# Substitutions in a nanobody against an Hpt domain-containing protein

The target is an Hpt domain-containing protein from Spirochaetia.

Target sequence: MVPRALPSSSSMKVEISKDLEDLIPGYLDGIRKTVNDYKDFLSRDDWENLRVHGHRMKGSGGGYGFHFLTEKGKQIEDAAKEKDGDSIKAAITELDEYLGTLEIEFVDSEDW

Starting nanobody, numbered sequentially along the chain: QVQLVESGGGVVQPGRSLRLSCAASGFTFGPSIMGWYRQAPGKQRELVASIFDGSDYIYYADSVKGRFTISRDNSKNTMYLQMNSLKPEDTAVYYCAKFILYSARNVNTVWGQGTQVTVSS

The predicted pose of the binder on its target:
Amino acid sequence: MVPRALPSSSSMKVEISKDLEDLIPGYLDGIRKTVNDYKDFLSRDDWENLRVHGHRMKGSGGGYGFHFLTEKGKQIEDAAKEKDGDSIKAAITELDEYLGTLEIEFVDSEDW
Amino acid sequence: QVQLVESGGGVVQPGRSLRLSCAASGFTFGPSIMGWYRQAPGKQRELVASIFDGSDYIYYADSVKGRFTISRDNSKNTMYLQMNSLKPEDTAVYYCAKFILYSARNVNTVWGQGTQVTVSS
Repeated sequence: MVPRALPSSSSMKVEISKDLEDLIPGYLDGIRKTVNDYKDFLSRDDWENLRVHGHRMKGSGGGYGFHFLTEKGKQIEDAAKEKDGDSIKAAITELDEYLGTLEIEFVDSEDW
Repeated sequence: QVQLVESGGGVVQPGRSLRLSCAASGFTFGPSIMGWYRQAPGKQRELVASIFDGSDYIYYADSVKGRFTISRDNSKNTMYLQMNSLKPEDTAVYYCAKFILYSARNVNTVWGQGTQVTVSS
């Protein structure tokens, strides 16, 4: 089996405008809470909340440069529609690893 | 161009409530974040609460959880902060801000003028 190619978490950093510096920790805390909520929803077979919160994660991730969150949110949303708990569990594991290794560099805003 | 105008500040006794409003003129393109900040005398400005784009993620600072509620009325282009059970420690100038994201690295930030909230006996 060929390993799935993931971005190297230890070598990847996300550049974000310094204007957002105060907000990003709260956004990431919200994401971490959501990932923990996924675990609870899954343990209770709460497919509707898995779908709703997966949809929300999918919708927000790309705007902040966190494309992996968009990908995993879509995976969870789609898996919830099919009641595919194994796919959701895999996505949760990948989200935990991503959030644990994420490095953010706050940079000057690119005004044009 | 976007402008933000806060209102609703004042002087109240501990335990009372105030509702702040942040009226925005104009509409923005793309994702944005709106938030309430406060700055007390001799302290750094701190984030109180925020609403993130269309996801409706809401953040509250620990010091205000359960007492403050952020909300918005998109039809009026207005954000609110309902502040219940006010304490002397909530005394500050309150600012609204809008962070307009053209990308994660290209953000236009708009601040309001501030409104004073004073909680004293």

All structures and changes in binding described here are computed predictions, not measurements.

## F29→S + F52→Y + T109→A

In the binder, F29 in CDR1 has no steady target contact, F52 in CDR2 rests against target Y27 and Y64, and T109 in CDR3 hydrogen-bonds to target D19. The variant is predicted to be a far worse binder than the starting design.

No reliable complex emerges, and the substitutions are dropped. Alanine lacks the hydroxyl that can bond to D19, a plausible cost, but the three effects cannot be separated.

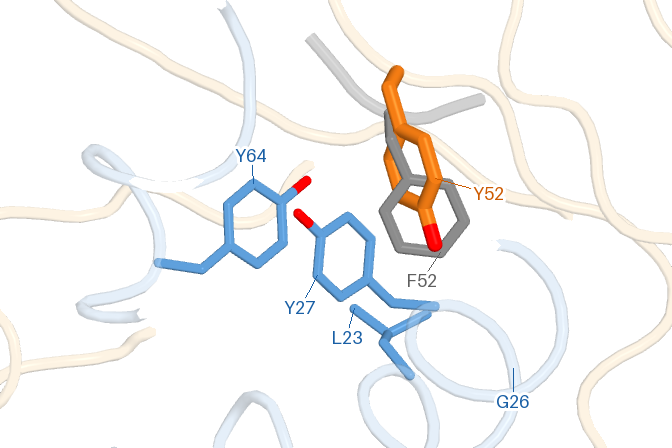
F52→Y overlaid on the earlier pose, with the old side chain gray, the new one orange, and target L23, G26, Y27 and Y64 blue. Throughout, dashed lines are the polar contacts of just the one model drawn; the text follows the consensus of the predictions, so the two can differ.

## Y59→Q

Binder Y59 in CDR2 lies against G26 in a target helix. Glutamine here is predicted to stabilize the complex and is carried forward.

Q59 keeps that contact and adds a hydrogen bond to the backbone of target L23, while binder A104 gains contact with target G65. Glycine leaves the nearby helix backbone exposed, and a slender, flexible amide probably reaches it more easily than a ring does.

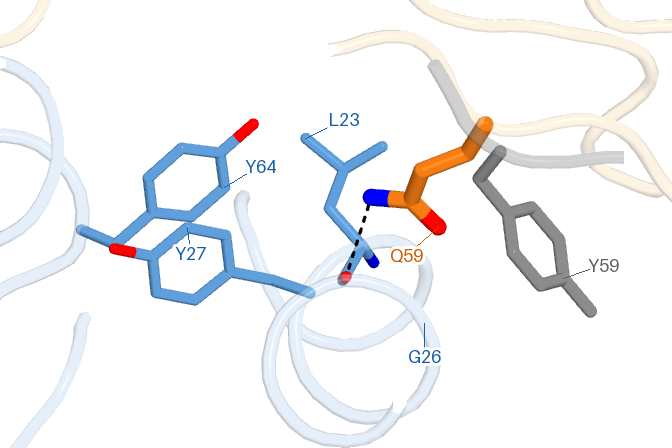
Y59→Q beside target L23, G26, Y27 and Y64.

## G30→R

Binder G30 in CDR1 makes no lasting contact with the target. With the best design so far as the baseline, G30→R leaves predicted affinity about the same.

Arginine finds no partner either, which probably explains why the added size and charge matter so little. Glycine stays.

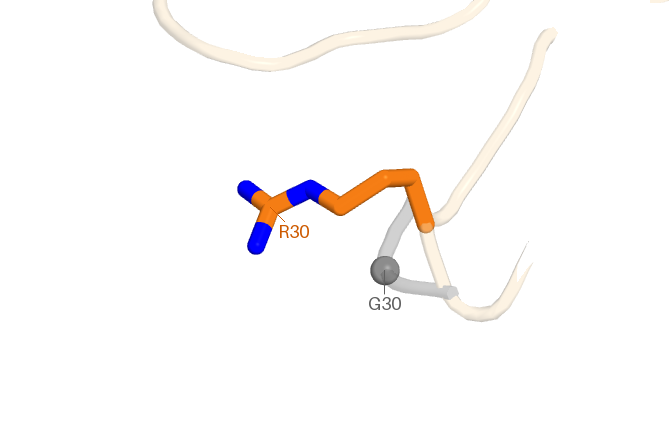
G30→R, with no target residue near enough to draw.

## R105→Y

Binder R105 in CDR3 forms salt bridges with target E15 and E110, touches target V107, and makes backbone hydrogen bonds with target S109 and E110. The tyrosine variant is expected to bind about as strongly as the best design so far.

Y105 only grazes the target, along E15 to S17 and V107 to S109. The contacts do not explain why losing the salt bridges costs so little. Arginine is retained.

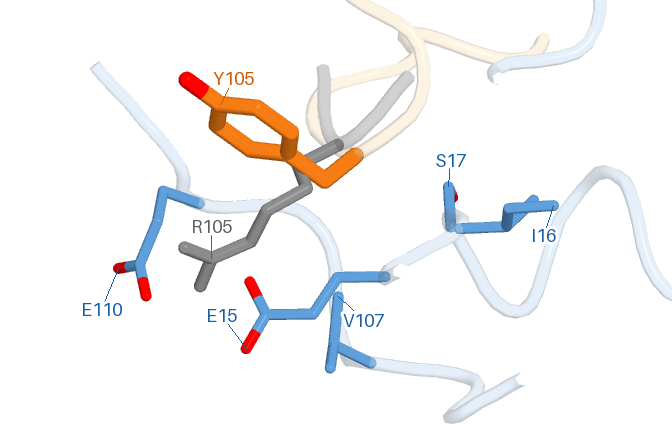
R105→Y near target E15, I16, S17, V107 and E110.

## I33→W + Q59→W + L101→M

Binder I33 in CDR1 sits against target L23 and Y64, binder Q59 bonds to the L23 backbone, and L101 in CDR3 touches target L20 and G63. The variant is modelled as a much worse binder than the best design so far.

It has no dependable placement and is discarded. Two bulky indoles near target L23 may crowd the interface, though no single substitution can be blamed.

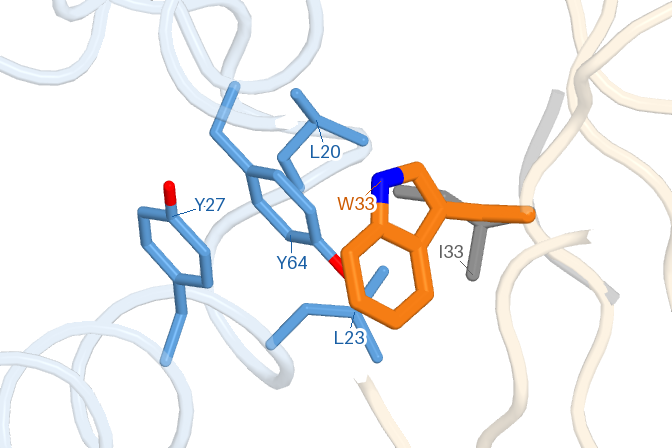
I33→W overlaid on the earlier pose, near target L20, L23, Y27 and Y64.

## F52→N + N106→W

Binder F52 now contacts target S60 and Y64, while N106 in CDR3 lies against target E110. Together, the substitutions are predicted to destabilize the complex severely.

The binding geometry becomes uncertain, and neither is kept. Asparagine may cover target Y64 poorly compared with an aromatic ring, tryptophan may not fit beside E110, or both.

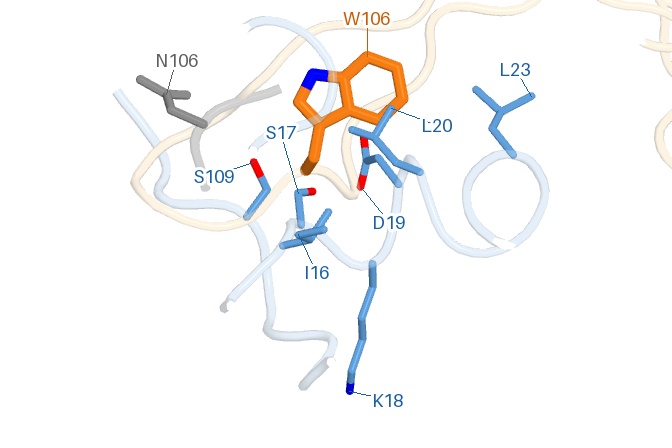
N106→W overlaid on the earlier pose, with target I16 through L20, L23 and S109.

## I33→W

Binder I33, which touches target L23 and Y64, now changes alone. Relative to the best design so far, I33→W lowers predicted affinity.

W33 keeps both partners and reaches target Y27. Binder Y57 and L101 also gain contacts, while binder A104 loses target G65. Extra contact need not mean a better fit: the large ring probably forces its neighbors to adjust. Isoleucine stays.

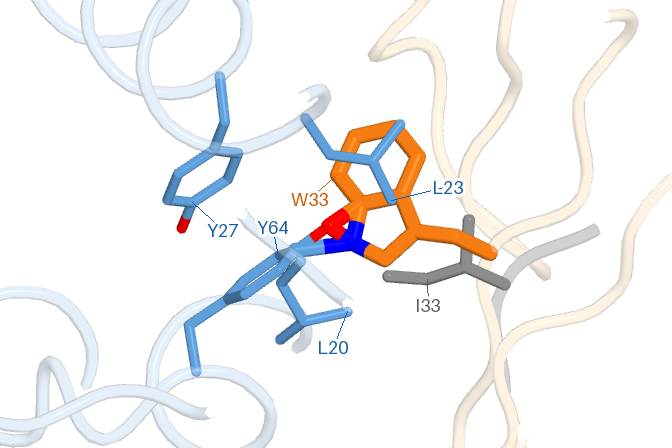
I33→W among target L20, L23, Y27 and Y64.

## Y57→R + V107→G + T109→L

Binder Y57 in CDR2 leans on target Y27 and bonds to the backbone there and at G26. Binder V107 in CDR3 touches target S17, D19 and L20 and makes a backbone hydrogen bond to target S109, while binder T109 bonds to D19. The variant is computed to bind far more weakly than the best design so far.

It cannot be placed with confidence and is set aside. Removing an aromatic ring, a branched side chain and a hydroxyl probably weakens several parts of the interface at once.

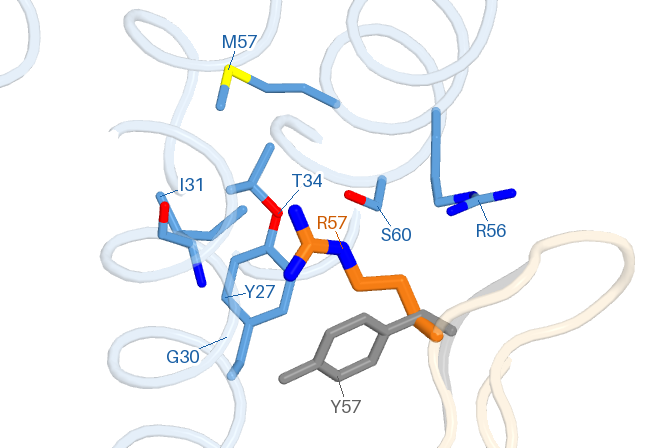
Y57→R overlaid on the earlier pose, near target Y27, G30, I31, R56 and S60.

## F99→Y + T109→Y

In CDR3, F99 covers target D19, L20 and L23, and T109 hydrogen-bonds to D19. The prediction makes this variant a far worse binder than the best design so far.

No trustworthy arrangement is found, and both substitutions are dropped. Tyrosine carries its hydroxyl much farther out than threonine does, so the D19 bond may be lost, although a poor fit at position 99 is also possible.

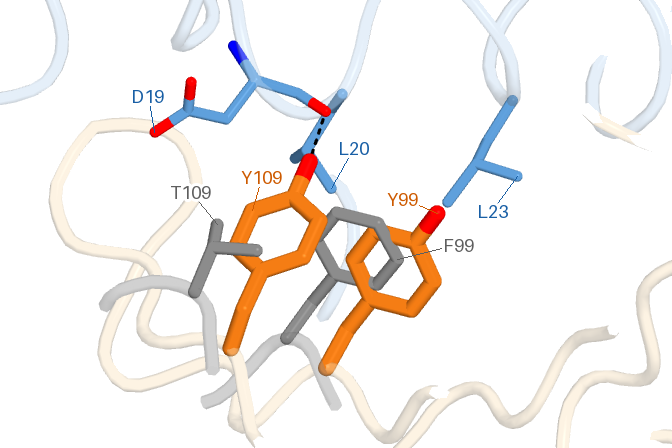
F99→Y + T109→Y with target D19, L20 and L23.

## F52→Y + Y102→R

Binder F52 rests on target S60 and Y64, whereas Y102 in CDR3 has no regular partner. The pair stabilizes the modelled complex, and both substitutions are carried forward.

Y52 keeps the old contacts and adds target G63, and R102 settles against target W112. Binder Y57 gains target S60, and binder N106 takes over from R105 in bonding to the target E110 backbone. Tyrosine may fill its site more completely, and arginine could form a cation–π interaction with the indole. Either or both may account for the gain.

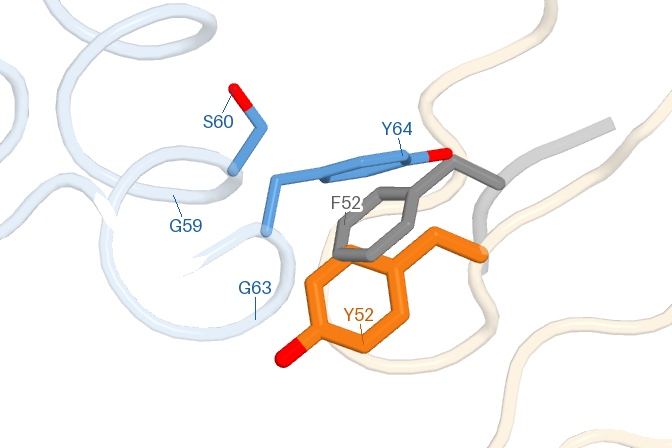
F52→Y beside target G59, S60, G63 and Y64.

## I33→V

This substitution trims one carbon from binder I33, which meets target L23 and Y64. Against the best design so far, it reduces computed affinity.

V33 touches the same residues, but nearby contacts shift: binder Y52 trades target G63 for a backbone bond to S60, and binder Y57 loses target Y64. Since tryptophan also fares worse, the site appears to prefer an intermediate size. Isoleucine is retained.

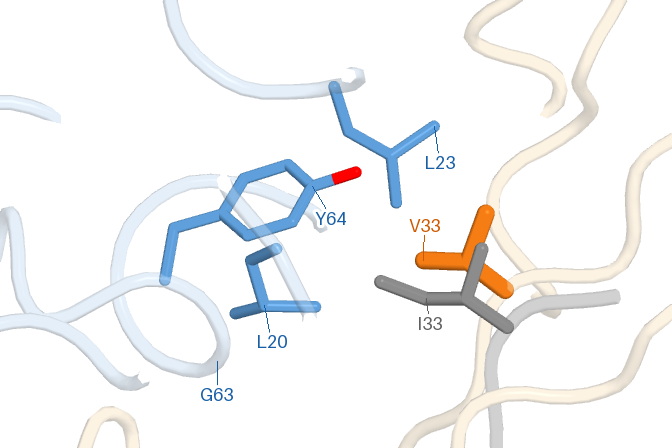
I33→V among target L20, L23, G63 and Y64.

## S50→L

Binder S50 in CDR2 only brushes target L23 and Y64. The leucine variant is predicted to bind much more weakly than the best design so far.

L50 presses against L23, but framework Y37 and L47 lose their respective contacts with target D22 and L23, and binder Q59 loses its bond to the L23 backbone. Leucine seems to act as a wedge that holds the target helix away. Serine stays.

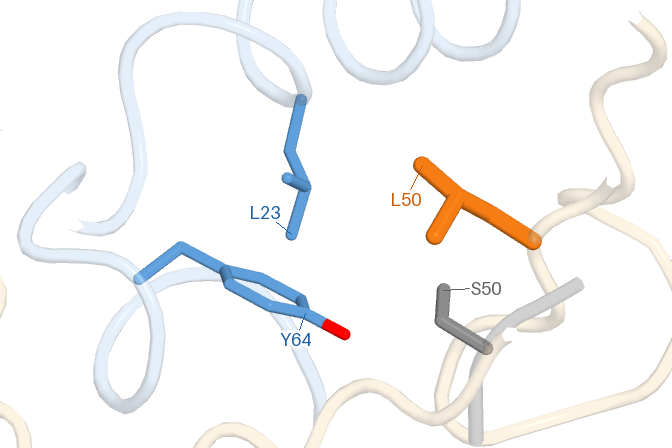
S50→L next to target L23 and Y64.

## S55→Y + R102→W + A104→D

Binder S55 in CDR2 touches target G59. In CDR3, R102 lies against target W112, and A104 pairs backbone to backbone with target S17. The combination is expected to destabilize the complex greatly and is not kept.

Y55 still meets G59, but W102 has no steady partner, and D104 touches and hydrogen-bonds to target H67 instead of S17. Binder Y57 also loses target S60. This suggests that CDR3 is displaced and its new bond does not repay the losses.

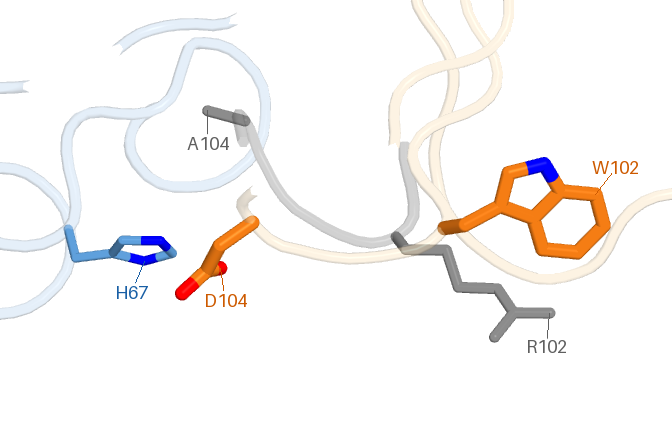
A104→D and R102→W with target H67, the old binder overlaid on the new pose.

## Y52→F + N108→T

Binder Y52 contacts target S60, G63 and Y64, and N108 in CDR3 skims target W112. This variant is predicted to be a much poorer binder than the best design so far.

F52 holds only Y64, and T108 just reaches target D19. Binder Y57 loses target Y64, and the bond to the target E110 backbone passes from binder N106 back to R105. The hydroxyl of Y52 may help seat CDR2, but N108→T could share the blame. Neither substitution is adopted.

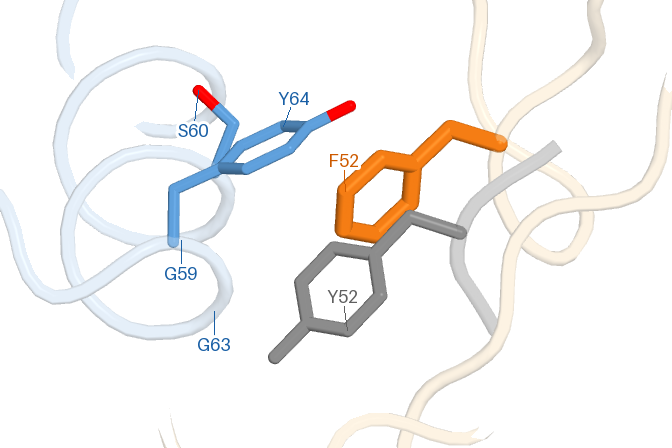
Y52→F beside target G59, S60, G63 and Y64.

## F29→S + F99→H + N108→R

Binder F29 has no steady contact, binder F99 covers target D19, L20 and L23, and binder N108 lightly touches target W112. The predicted outcome is a more stable complex, and all three substitutions are carried forward.

S29 remains without a partner, H99 keeps only L20, and R108 lies against W112. Binder T109 adds a backbone hydrogen bond to target D19. A second arginine at the indole may help, as may a smaller, more polar ring beside the aspartate, but neither effect is isolated.

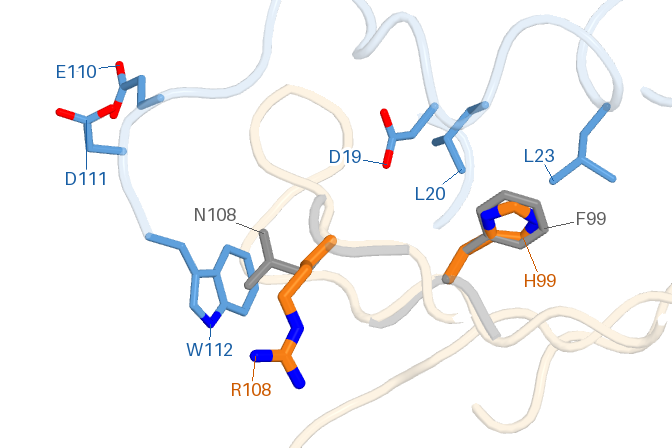
F99→H and N108→R with target D19, L20, L23 and E110 through W112.

## Q59→Y

Binder Q59 now touches target G26 and hydrogen-bonds to the backbone of target L23 and Y27. Taking the best design so far as the baseline, restoring tyrosine sharply lowers predicted affinity.

No well-defined complex results, so glutamine stays. Losing the amide's bonds to the helix is a likely cause. The starting design accommodates tyrosine here, so the size of the penalty probably depends on the other substitutions.

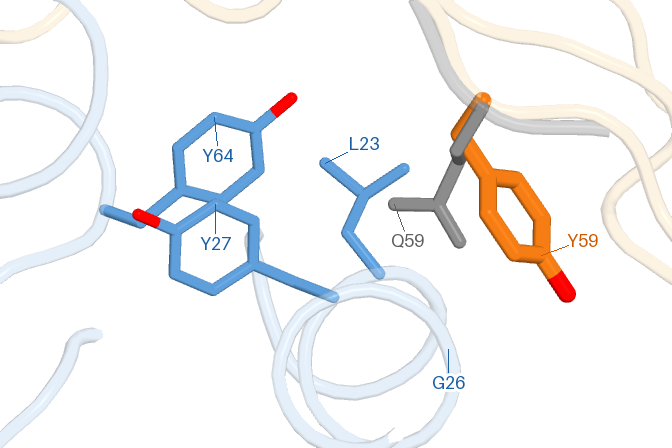
Q59→Y overlaid on the earlier pose, near target L23, G26, Y27 and Y64.

## Q59→L + R102→M

Binder Q59 bonds to the target backbone on either side of G26, and binder R102 rests on target W112. The variant is modelled to bind more weakly than the best design so far.

L59 touches target G26 and Y27 without hydrogen bonds, and M102 still meets W112 but carries no charge. Nonpolar contact apparently cannot replace the polar chemistry at one or both sites. Neither substitution is kept.

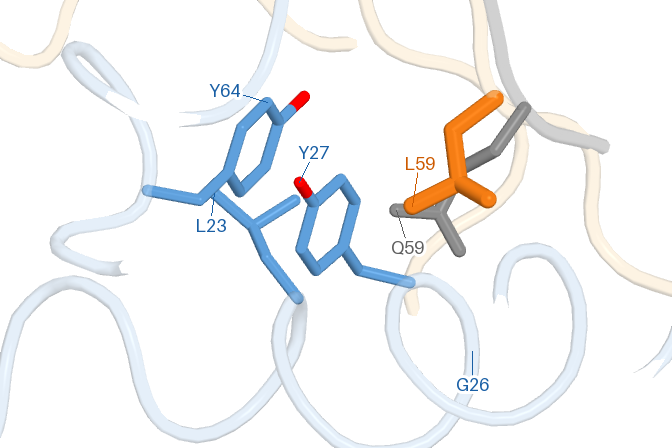
Q59→L beside target L23, G26, Y27 and Y64.

## F29→S + F52→Y + Y59→Q + F99→H + Y102→R + N108→R

The best design overall carries these six substitutions and is predicted to bind far better than the starting nanobody, with a confidently modelled interface.

Final sequence: QVQLVESGGGVVQPGRSLRLSCAASGFTSGPSIMGWYRQAPGKQRELVASIYDGSDYIQYADSVKGRFTISRDNSKNTMYLQMNSLKPEDTAVYYCAKHILRSARNVRTVWGQGTQVTVSS

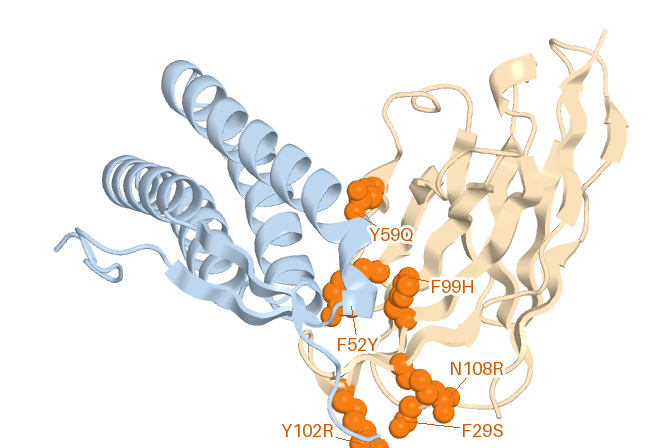
The whole final complex, with the target pale blue, the binder pale orange, and side chains that differ from the start as orange spheres.

The predictions favor a closely fitted hydrophobic center over target L20, L23 and Y64, supplied by binder I33, L47, L101 and V107 and flanked by the rings of Y52, Y57 and H99. Position 33 does best with isoleucine among the residues tried, and position 50 with the small serine.

Around this center, they favor well-placed hydrogen bonds: binder Q59 to the target helix backbone, binder T109 to target D19, and the binder A104 backbone to target S17. Arginines at binder 102 and 108 appear to suit target W112. Only Q59 is shown to help on its own, since the other retained substitutions arrive in groups.

Binder positions 30 and 105 tolerate the substitutions tried without gain. The predictions argue against extra bulk at 33 or 50 and against losing the amide at 59. Less directly, they also disfavor removing the aromatic ring at 52 or replacing threonine at 109.